# Antibody contacts along a helical face of a DUF7793 protein

The binder, an antibody Fv, covered a mostly helical face of a DUF7793 domain-containing protein from Cytophagales. This surface combined exposed hydrophobic side chains and accessible backbone with a polar, charged patch, and it extended onto neighbouring loops and a strand.

Target sequence: MIRKQRETDKVKFRLGADKVLYIECAPNTIMTLQDGKESTKIGHELTEGKPHPLLCDLTNVVKMTQECRQHFAGPEHAEIFNKCALIITSPISRIIGNFFLGANKPLKPTKLFTSREAGLKWLKEK

Starting design: VH: EVTLKESGPALVKPTQTLTLTCTFSGFSLSTDDVGVGWIRQPPGKALEWLANIWYNDVKRYNPSLKNRLTISKDTSKNQVVLTMTNMDPVDTATYYCAREIYLIIDVWGQGTMVTVSS VL: DIQMTQSPSSLSASVGDRVTITCLASEDISGMLAWYQQKPGKAPKLLIYAASLLESGVPSRFSGSGSGTDYTLTISSLQPEDFATYYCQQSLGGLATFGGGTKVEIK

Co-folded model of the target and the binder:
Amino acid sequence: MIRKQRETDKVKFRLGADKVLYIECAPNTIMTLQDGKESTKIGHELTEGKPHPLLCDLTNVVKMTQECRQHFAGPEHAEIFNKCALIITSPISRIIGNFFLGANKPLKPTKLFTSREAGLKWLKEK
Amino acid sequence: EVTLKESGPALVKPTQTLTLTCTFSGFSLSTDDVGVGWIRQPPGKALEWLANIWYNDVKRYNPSLKNRLTISKDTSKNQVVLTMTNMDPVDTATYYCAREIYLIIDVWGQGTMVTVSS
Amino acid sequence: DIQMTQSPSSLSASVGDRVTITCLASEDISGMLAWYQQKPGKAPKLLIYAASLLESGVPSRFSGSGSGTDYTLTISSLQPEDFATYYCQQSLGGLATFGGGTKVEIK
């Protein structure tokens, strides 16, 4: 059940009845710093400033700029979530996702998954 | 062009502390999303990853060696320094520094041989 | 800690042979695997990253595949310059672990 949603030309956001914020991208998306800042703003609006479990599907992202990666790893973006599952099913999404675990030491609990089901199960664990 | 070069002593006595310096060019640990790592290889044996340090000062250490290793950077000099305490003859190896990008090791230095003996 | 088991430890092959090298990870590494080639007296050279992506300048006879815990490097038609030692390396979560290496020797 979807409680709230937003969509840009690149990114679809939905807040489920399970209180998980779901984020996925249009096919062949390139994420820039501006896209990252806009995504964080939309996340704040949908969650009304209360951190939520985040399921972020990177499958359709083919590039994320350095500035965008630094933004998503930063404290401003970390305010919208308490736990993050990154879905990484393509070779490029694996590289992008692993950046957040290795080079950036996540500010909040964050794990990589190859399926939405596994990621969602982990997000719902205590 | 990205290059890295290791420098330090070729001979260290048992129990001494080894200090190795990696001097690099063609990238920056202050402005690029990259890291520098250290890998060693005993003669005739497999590669062993030791440690890395990232542009944002995040550090990772091989868990079996972490009590002996310290890594640091001087971004103004384009240098990364590895210190390894309590050297032993089994630590005799070629030591490489290398650039890490996207958590893979894409450019390697030529290596420096360190022998630990009396 | 993630353990990498690489096999075989050595093999003998002739020019033109198809060569297959495997790595098994002790847990799911989600394709965070690289392959390196090392010739005697030289530093290793990156061949493949993210399990299947060819590094720039690497000949197309090299390919990588696999997922989860099981990964494979294939050389479709071995050339004289391919006699070397090959290493896999996992990088999940910013820690690196190498396999034990596979020495490919001329038959």

All structures and binding effects described here were inferred by computation, not observed. Binder residues carry H: for the heavy chain or L: for the light chain, and residues without a prefix belong to the target. Numbering is sequential along each chain rather than by an antibody scheme.

At the start, H:Y102 and H:L103 of CDR-H3 lay against the target's helical stretch at I95, N98 and F99. H:D33 formed a salt bridge with R69, and CDR-H2 hydrogen-bonded to the backbone of G102 and A103. The light chain covered P91, R94, I95 and N98. Each design was made from, and compared with, the best one so far, called the working design.

## The central helix and CDR-H3

The H:V34I/H:L103M variant's predicted affinity for the target increased. In CDR-H3, the leucine had rested on N98 and F99, whereas the methionine lay across F99, G102 and A103. A flexible, unbranched side chain may fit better over the shallow surface left by glycine and alanine. Neither residue at H:34 in CDR-H1 made steady contact, but an indirect contribution could not be excluded. Both changes were carried forward.

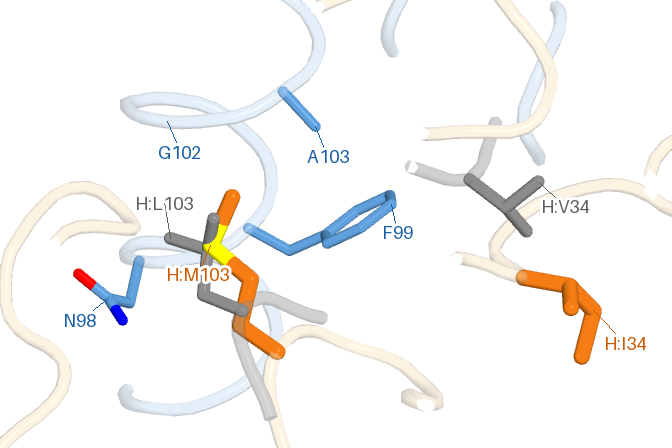
H:L103M and H:V34I are shown with target N98, F99, G102 and A103, with old side chains in gray, new ones in orange and target residues in blue. In every panel, a dashed line is a polar contact in that particular model; the description keeps to bonds found in a majority of the models.

## The strand and CDR-L1

Given L:S30V, the model expected improved binding. The serine in CDR-L1 had only grazed I88, R94, L112 and T114, while valine settled against I88, L112 and T114. These loop and strand residues offered a largely nonpolar patch, which probably suited a compact hydrocarbon side chain better than a hydroxyl. L:V30 joined the working design.

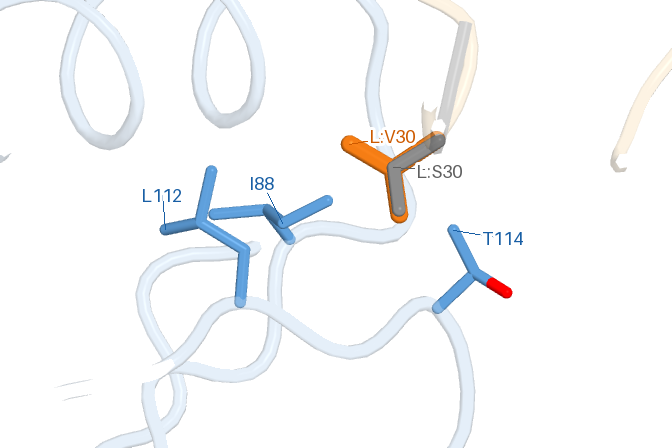
L:S30V is shown with target I88, L112 and T114.

According to the model, L:M32F/L:L53I likely diminished binding greatly. The phenylalanine in CDR-L1 kept the methionine's contacts with R94 and N98 and also reached I88 and L112, while L:V30 lost I88. In CDR-L2, isoleucine gave up the leucine's contact with P91. Across the interface, H:D32 traded its proximity to E67 for a salt bridge with R69, and H:Y55 lost a hydrogen bond to Q66. The ring may have crowded its neighbours, although this pair alone could not assign the loss. Neither change was kept.

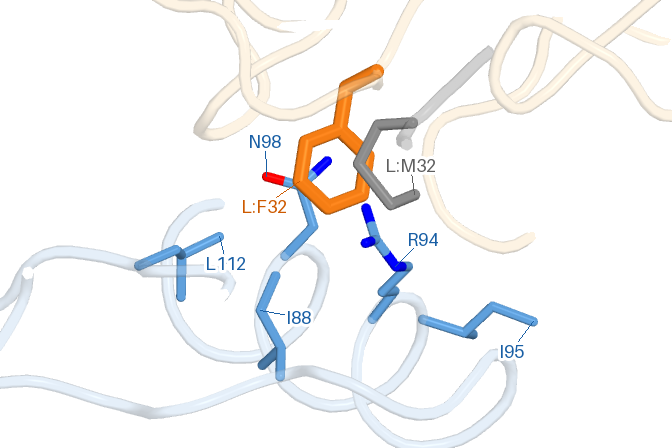
L:M32F is shown with target I88, R94, I95, N98 and L112.

For this binder, L:V30K was predicted to hinder binding. Lysine retained L112 but lost the valine's contacts with I88 and T114. A long chain with a charged tip seemed a poorer cover for this nonpolar patch, and valine stayed.

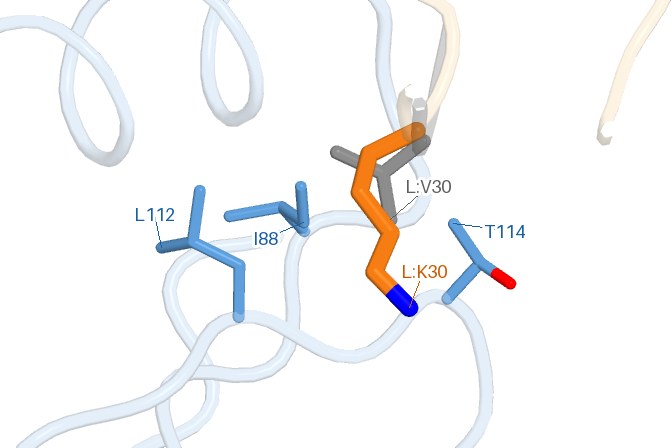
L:V30K appears beside target I88, L112 and T114.

With L:M32F alone, computed affinity decreased sharply. The ring again added I88 and L112 to the contacts with R94 and N98. This time L:V30 lost T114, the framework residue L:Y49 lost I95, and H:D32 moved away from E67. Phenylalanine was thus enough to cause a large predicted loss despite touching more of the target, perhaps because its rigid bulk disturbed the surrounding packing. Methionine was retained.

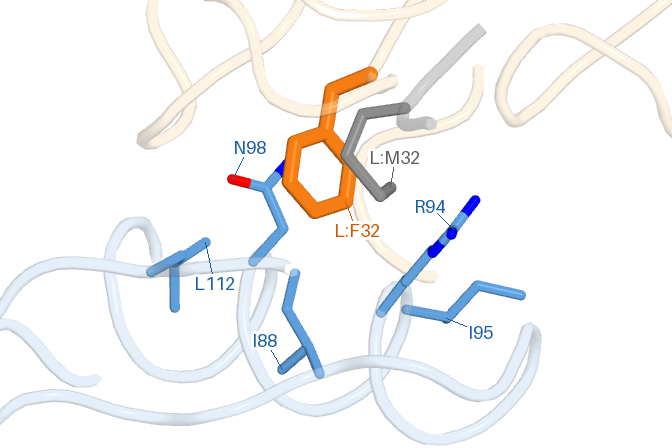
The single change L:M32F appears among target I88, R94, I95, N98 and L112.

## The central helix between the heavy and light chains

Given H:M103E/L:G31E, the model expected diminished binding. Glutamate at H:103 held on to F99 but lost G102 and A103. In CDR-L1, where glycine had only brushed R94, the new glutamate lay against that arginine and formed a salt bridge. The cost of placing a carboxylate on a nonpolar surface may have outweighed this gain, though the changes were not separated. Both were dropped.

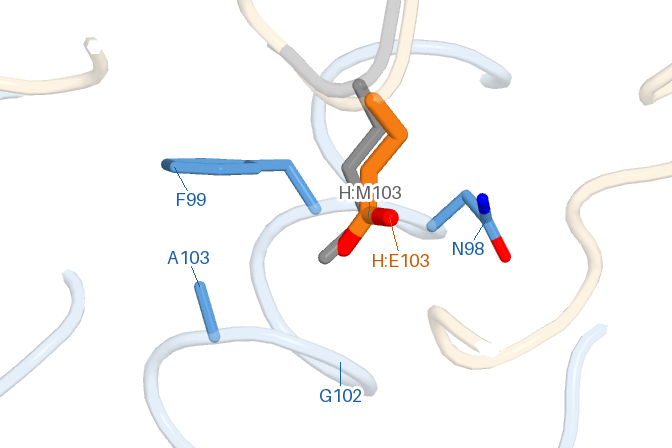
H:M103E is shown with target N98, F99, G102 and A103.

The model indicated that L:L92S/L:G94L likely weakened binding a great deal. In CDR-L3, serine kept the leucine's faint contact with N98 but not that with L112. The new leucine at L:94 pressed on L101 and G102, where glycine had merely skimmed N98. Meanwhile, the L:G93 backbone lost its hydrogen bond to N98, and packing was lost between H:R60 and G102 and between H:M103 and A103. Replacing glycine may have reshaped the loop or crowded the heavy chain. The working design was unchanged.

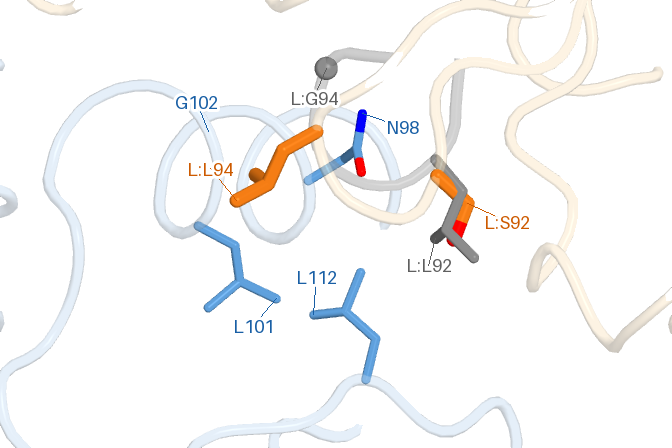
L:G94L and L:L92S are shown with target N98, L101, G102 and L112.

## The polar patch and the flanks of the helix

For this binder, H:D32R/H:Y55F was predicted to be roughly binding-neutral. In CDR-H1, the aspartate had sat near the like-charged E67. Arginine formed a salt bridge there and kept the contact with Q66. In CDR-H2, phenylalanine preserved the tyrosine's packing against Q66 and F99 but, lacking a hydroxyl, lost the hydrogen bond to Q66. A gain and a loss may have cancelled, or both may have been small. The pair was not adopted.

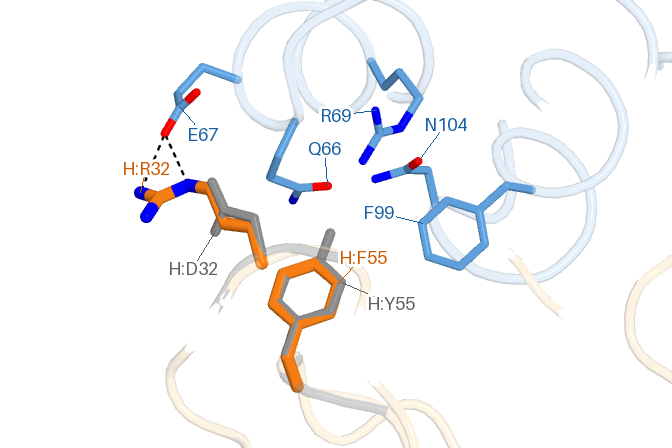
H:Y55F and H:D32R are shown with target Q66, E67, R69, F99 and N104.

The H:V58N/L:A96W variant's modelled affinity increased. Valine in CDR-H2 had touched A103 and K105, while asparagine stayed against K105 and hydrogen-bonded to the A103 backbone. Hydrogen bonds also appeared from H:Y55 to N104 and from the H:K59 backbone to K105, and H:M103 exchanged A103 for N98. An amide plausibly suited the exposed backbone at the helix end. Neither residue at L:96 in CDR-L3 made steady target contact, but tryptophan could have helped by supporting the loops. Both changes entered the working design.

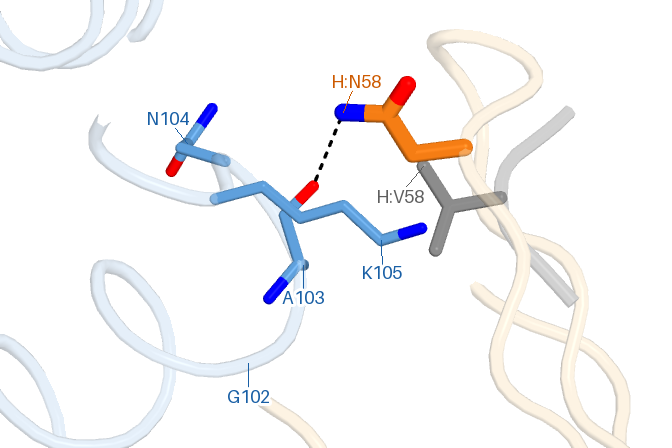
H:V58N is shown with target G102, A103, N104 and K105.

Given H:Y55Q/L:V30Q, weaker binding was expected. The tyrosine had hydrogen-bonded to Q66, R69 and N104 and leaned on Q66 and F99, whereas glutamine scarcely reached Q66. Glutamine at L:30 left I88 but lay along L112, F113 and T114, bonding to the backbone of L112 and T114. H:D32 moved away from E67, gaining a salt bridge to R69 and hydrogen bonds to Q66 and N104. H:N56 lost its bond to the A103 backbone, and L:L92 came off L112. The new polar contacts apparently did not repay these losses, and neither change was kept.

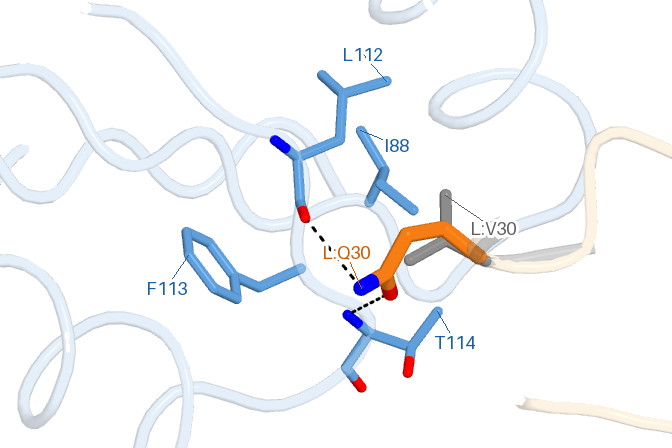
L:V30Q is shown with target I88, L112, F113 and T114.

## The helix beneath CDR-H3

From the model's prediction, H:M103G likely diminished binding severely. Methionine had covered N98, F99 and G102, while glycine made only glancing contact with F99. L:S91 also lost a hydrogen bond to N98. Removing the side chain probably left a gap at the centre of the interface and may have loosened the loop. H:M103 stayed.

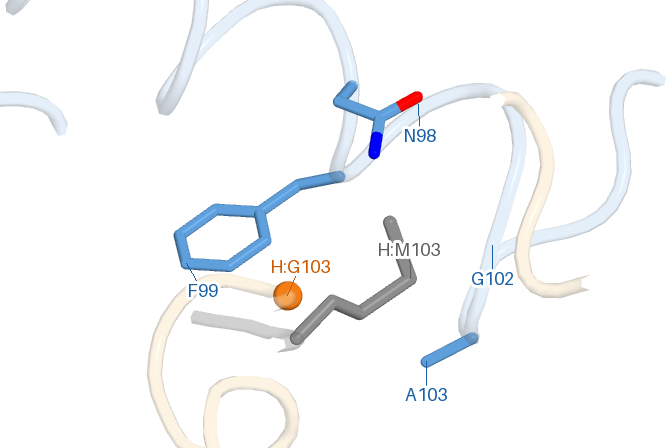
H:M103G is shown with target N98, F99, G102 and A103.

H:I104L was computed to be about neutral for binding. Isoleucine had touched I95, while leucine found no steady partner on the target, which suggested that this particular contact contributed little. The working design kept isoleucine.

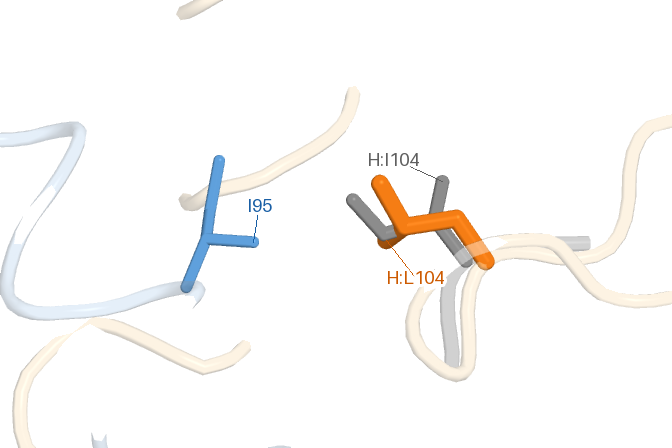
H:I104L is shown with target I95.

## Heavy- and light-chain contacts across the site

The H:D32Y/L:G94L variant's predicted affinity fell steeply. Beforehand, H:D32 had rested on Q66 near E67, and L:G94 had lightly touched G102. The variant could not be placed reliably on the target, so no new contacts were available to explain the result. The earlier large loss involving L:G94L cast suspicion on that change, but it was never tested alone. Both changes were discarded.

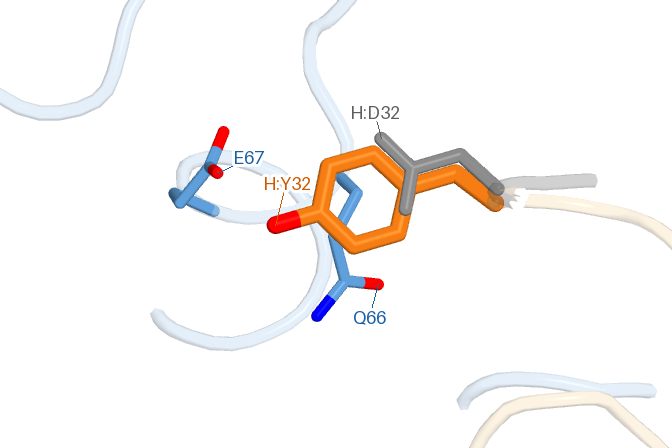
H:D32Y is shown with target Q66 and E67, with the variant laid onto the earlier design's pose.

Given H:Y55F/L:V30D, the model expected greatly diminished binding. Phenylalanine stayed against Q66 and F99 but lost the hydrogen bonds to Q66, R69 and N104. Aspartate kept only T114 of the valine's partners, and L:L92 lost L112. A charge on the nonpolar patch was a plausible cause, as with lysine. H:Y55F could also have contributed, since the tyrosine now had a wider hydrogen-bond network than when it was first replaced. The pair was set aside.

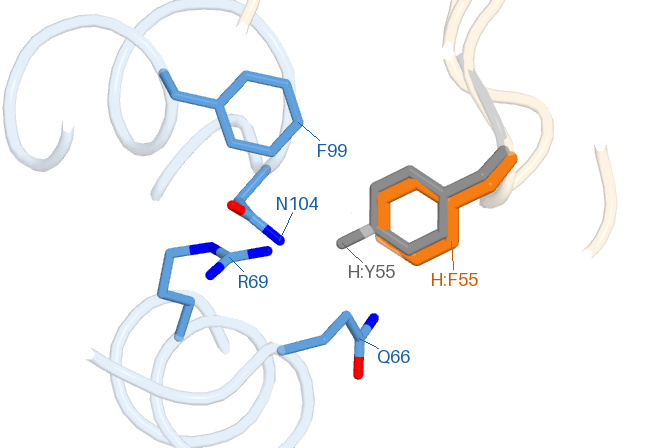
H:Y55F is shown with target Q66, R69, F99 and N104.

By the model's account, H:M103G/L:M32F likely reduced binding by a wide margin. The methionines had together covered R94, N98, F99 and G102. No dependable bound arrangement emerged for the variant, so its contacts could not be read, but the outcome agreed with the large predicted loss from each change alone. Both methionines were retained.

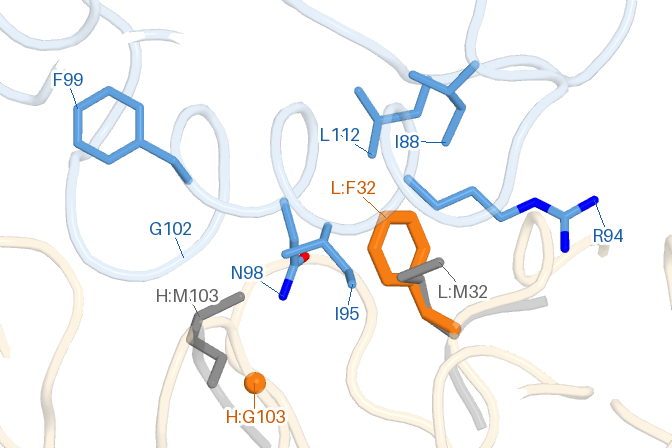
L:M32F and H:M103G are shown with target I88, R94, I95, N98, F99, G102 and L112.

For this binder, H:W54H/L:L92H was predicted to hinder binding strongly. The tryptophan in CDR-H2 had spanned F99, G102 and A103, while histidine reached only A103. In CDR-L3, the leucine's packing against L112 gave way to faint contacts with L101 and L112. H:Y55 lost its hold on Q66, although H:D32 left E67 to pair with R69 and H:N56 bonded to N104. Both histidines reduced nonpolar coverage, so either could have driven the loss. Neither was kept.

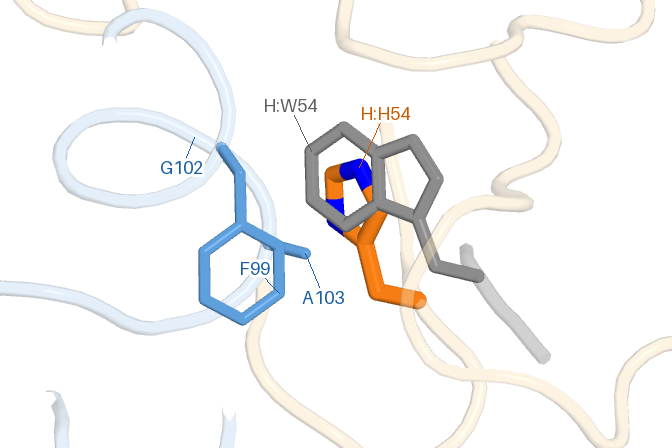
H:W54H is shown with target F99, G102 and A103.

## The whole interface

The best design overall carried H:V34I/H:V58N/H:L103M/L:S30V/L:A96W. It was predicted to bind far better than the starting design, and its interface was modelled with confidence.

Final design: VH: EVTLKESGPALVKPTQTLTLTCTFSGFSLSTDDIGVGWIRQPPGKALEWLANIWYNDNKRYNPSLKNRLTISKDTSKNQVVLTMTNMDPVDTATYYCAREIYMIIDVWGQGTMVTVSS VL: DIQMTQSPSSLSASVGDRVTITCLASEDIVGMLAWYQQKPGKAPKLLIYAASLLESGVPSRFSGSGSGTDYTLTISSLQPEDFATYYCQQSLGGLWTFGGGTKVEIK

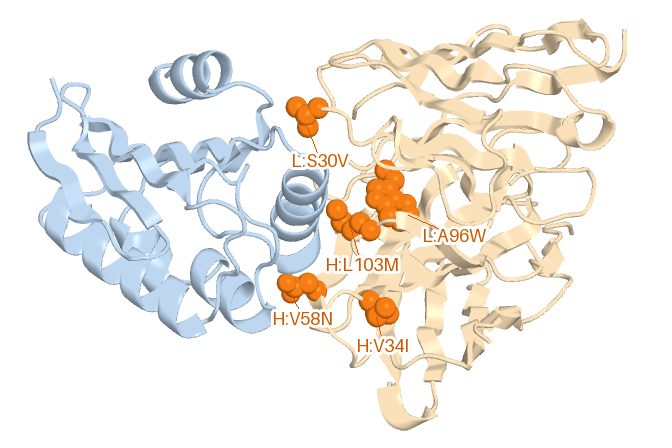
The whole final complex is shown with the target in pale blue, the binder in pale orange and the side chains that differ from the start as orange spheres.

The predictions favored nonpolar coverage of the central helix and the neighbouring strand. The clearest evidence came from single changes, which supported a compact hydrophobic valine at L:30 against I88, L112 and T114, and flexible methionines at L:32 beside R94 and N98 and at H:103 over N98, F99 and G102.

Paired changes gave less certain support for tryptophan at H:54, tyrosine at H:55, leucine at L:92 and glycine at L:94. They also pointed to asparagine at H:58, bonded to the A103 backbone, while the roles of H:I34 and L:W96 remained unresolved. The salt bridge from H:D33 to R69 and the CDR-L3 backbone bonds to N98 were present at both start and finish, but were not tested directly.

The predictions argued against phenylalanine at L:32, glycine at H:103 and charge at L:30, and more tentatively against charge at H:103 and bulk at L:94. Overall, they favored side chains that fit this surface while preserving their neighbours' packing and backbone hydrogen bonds.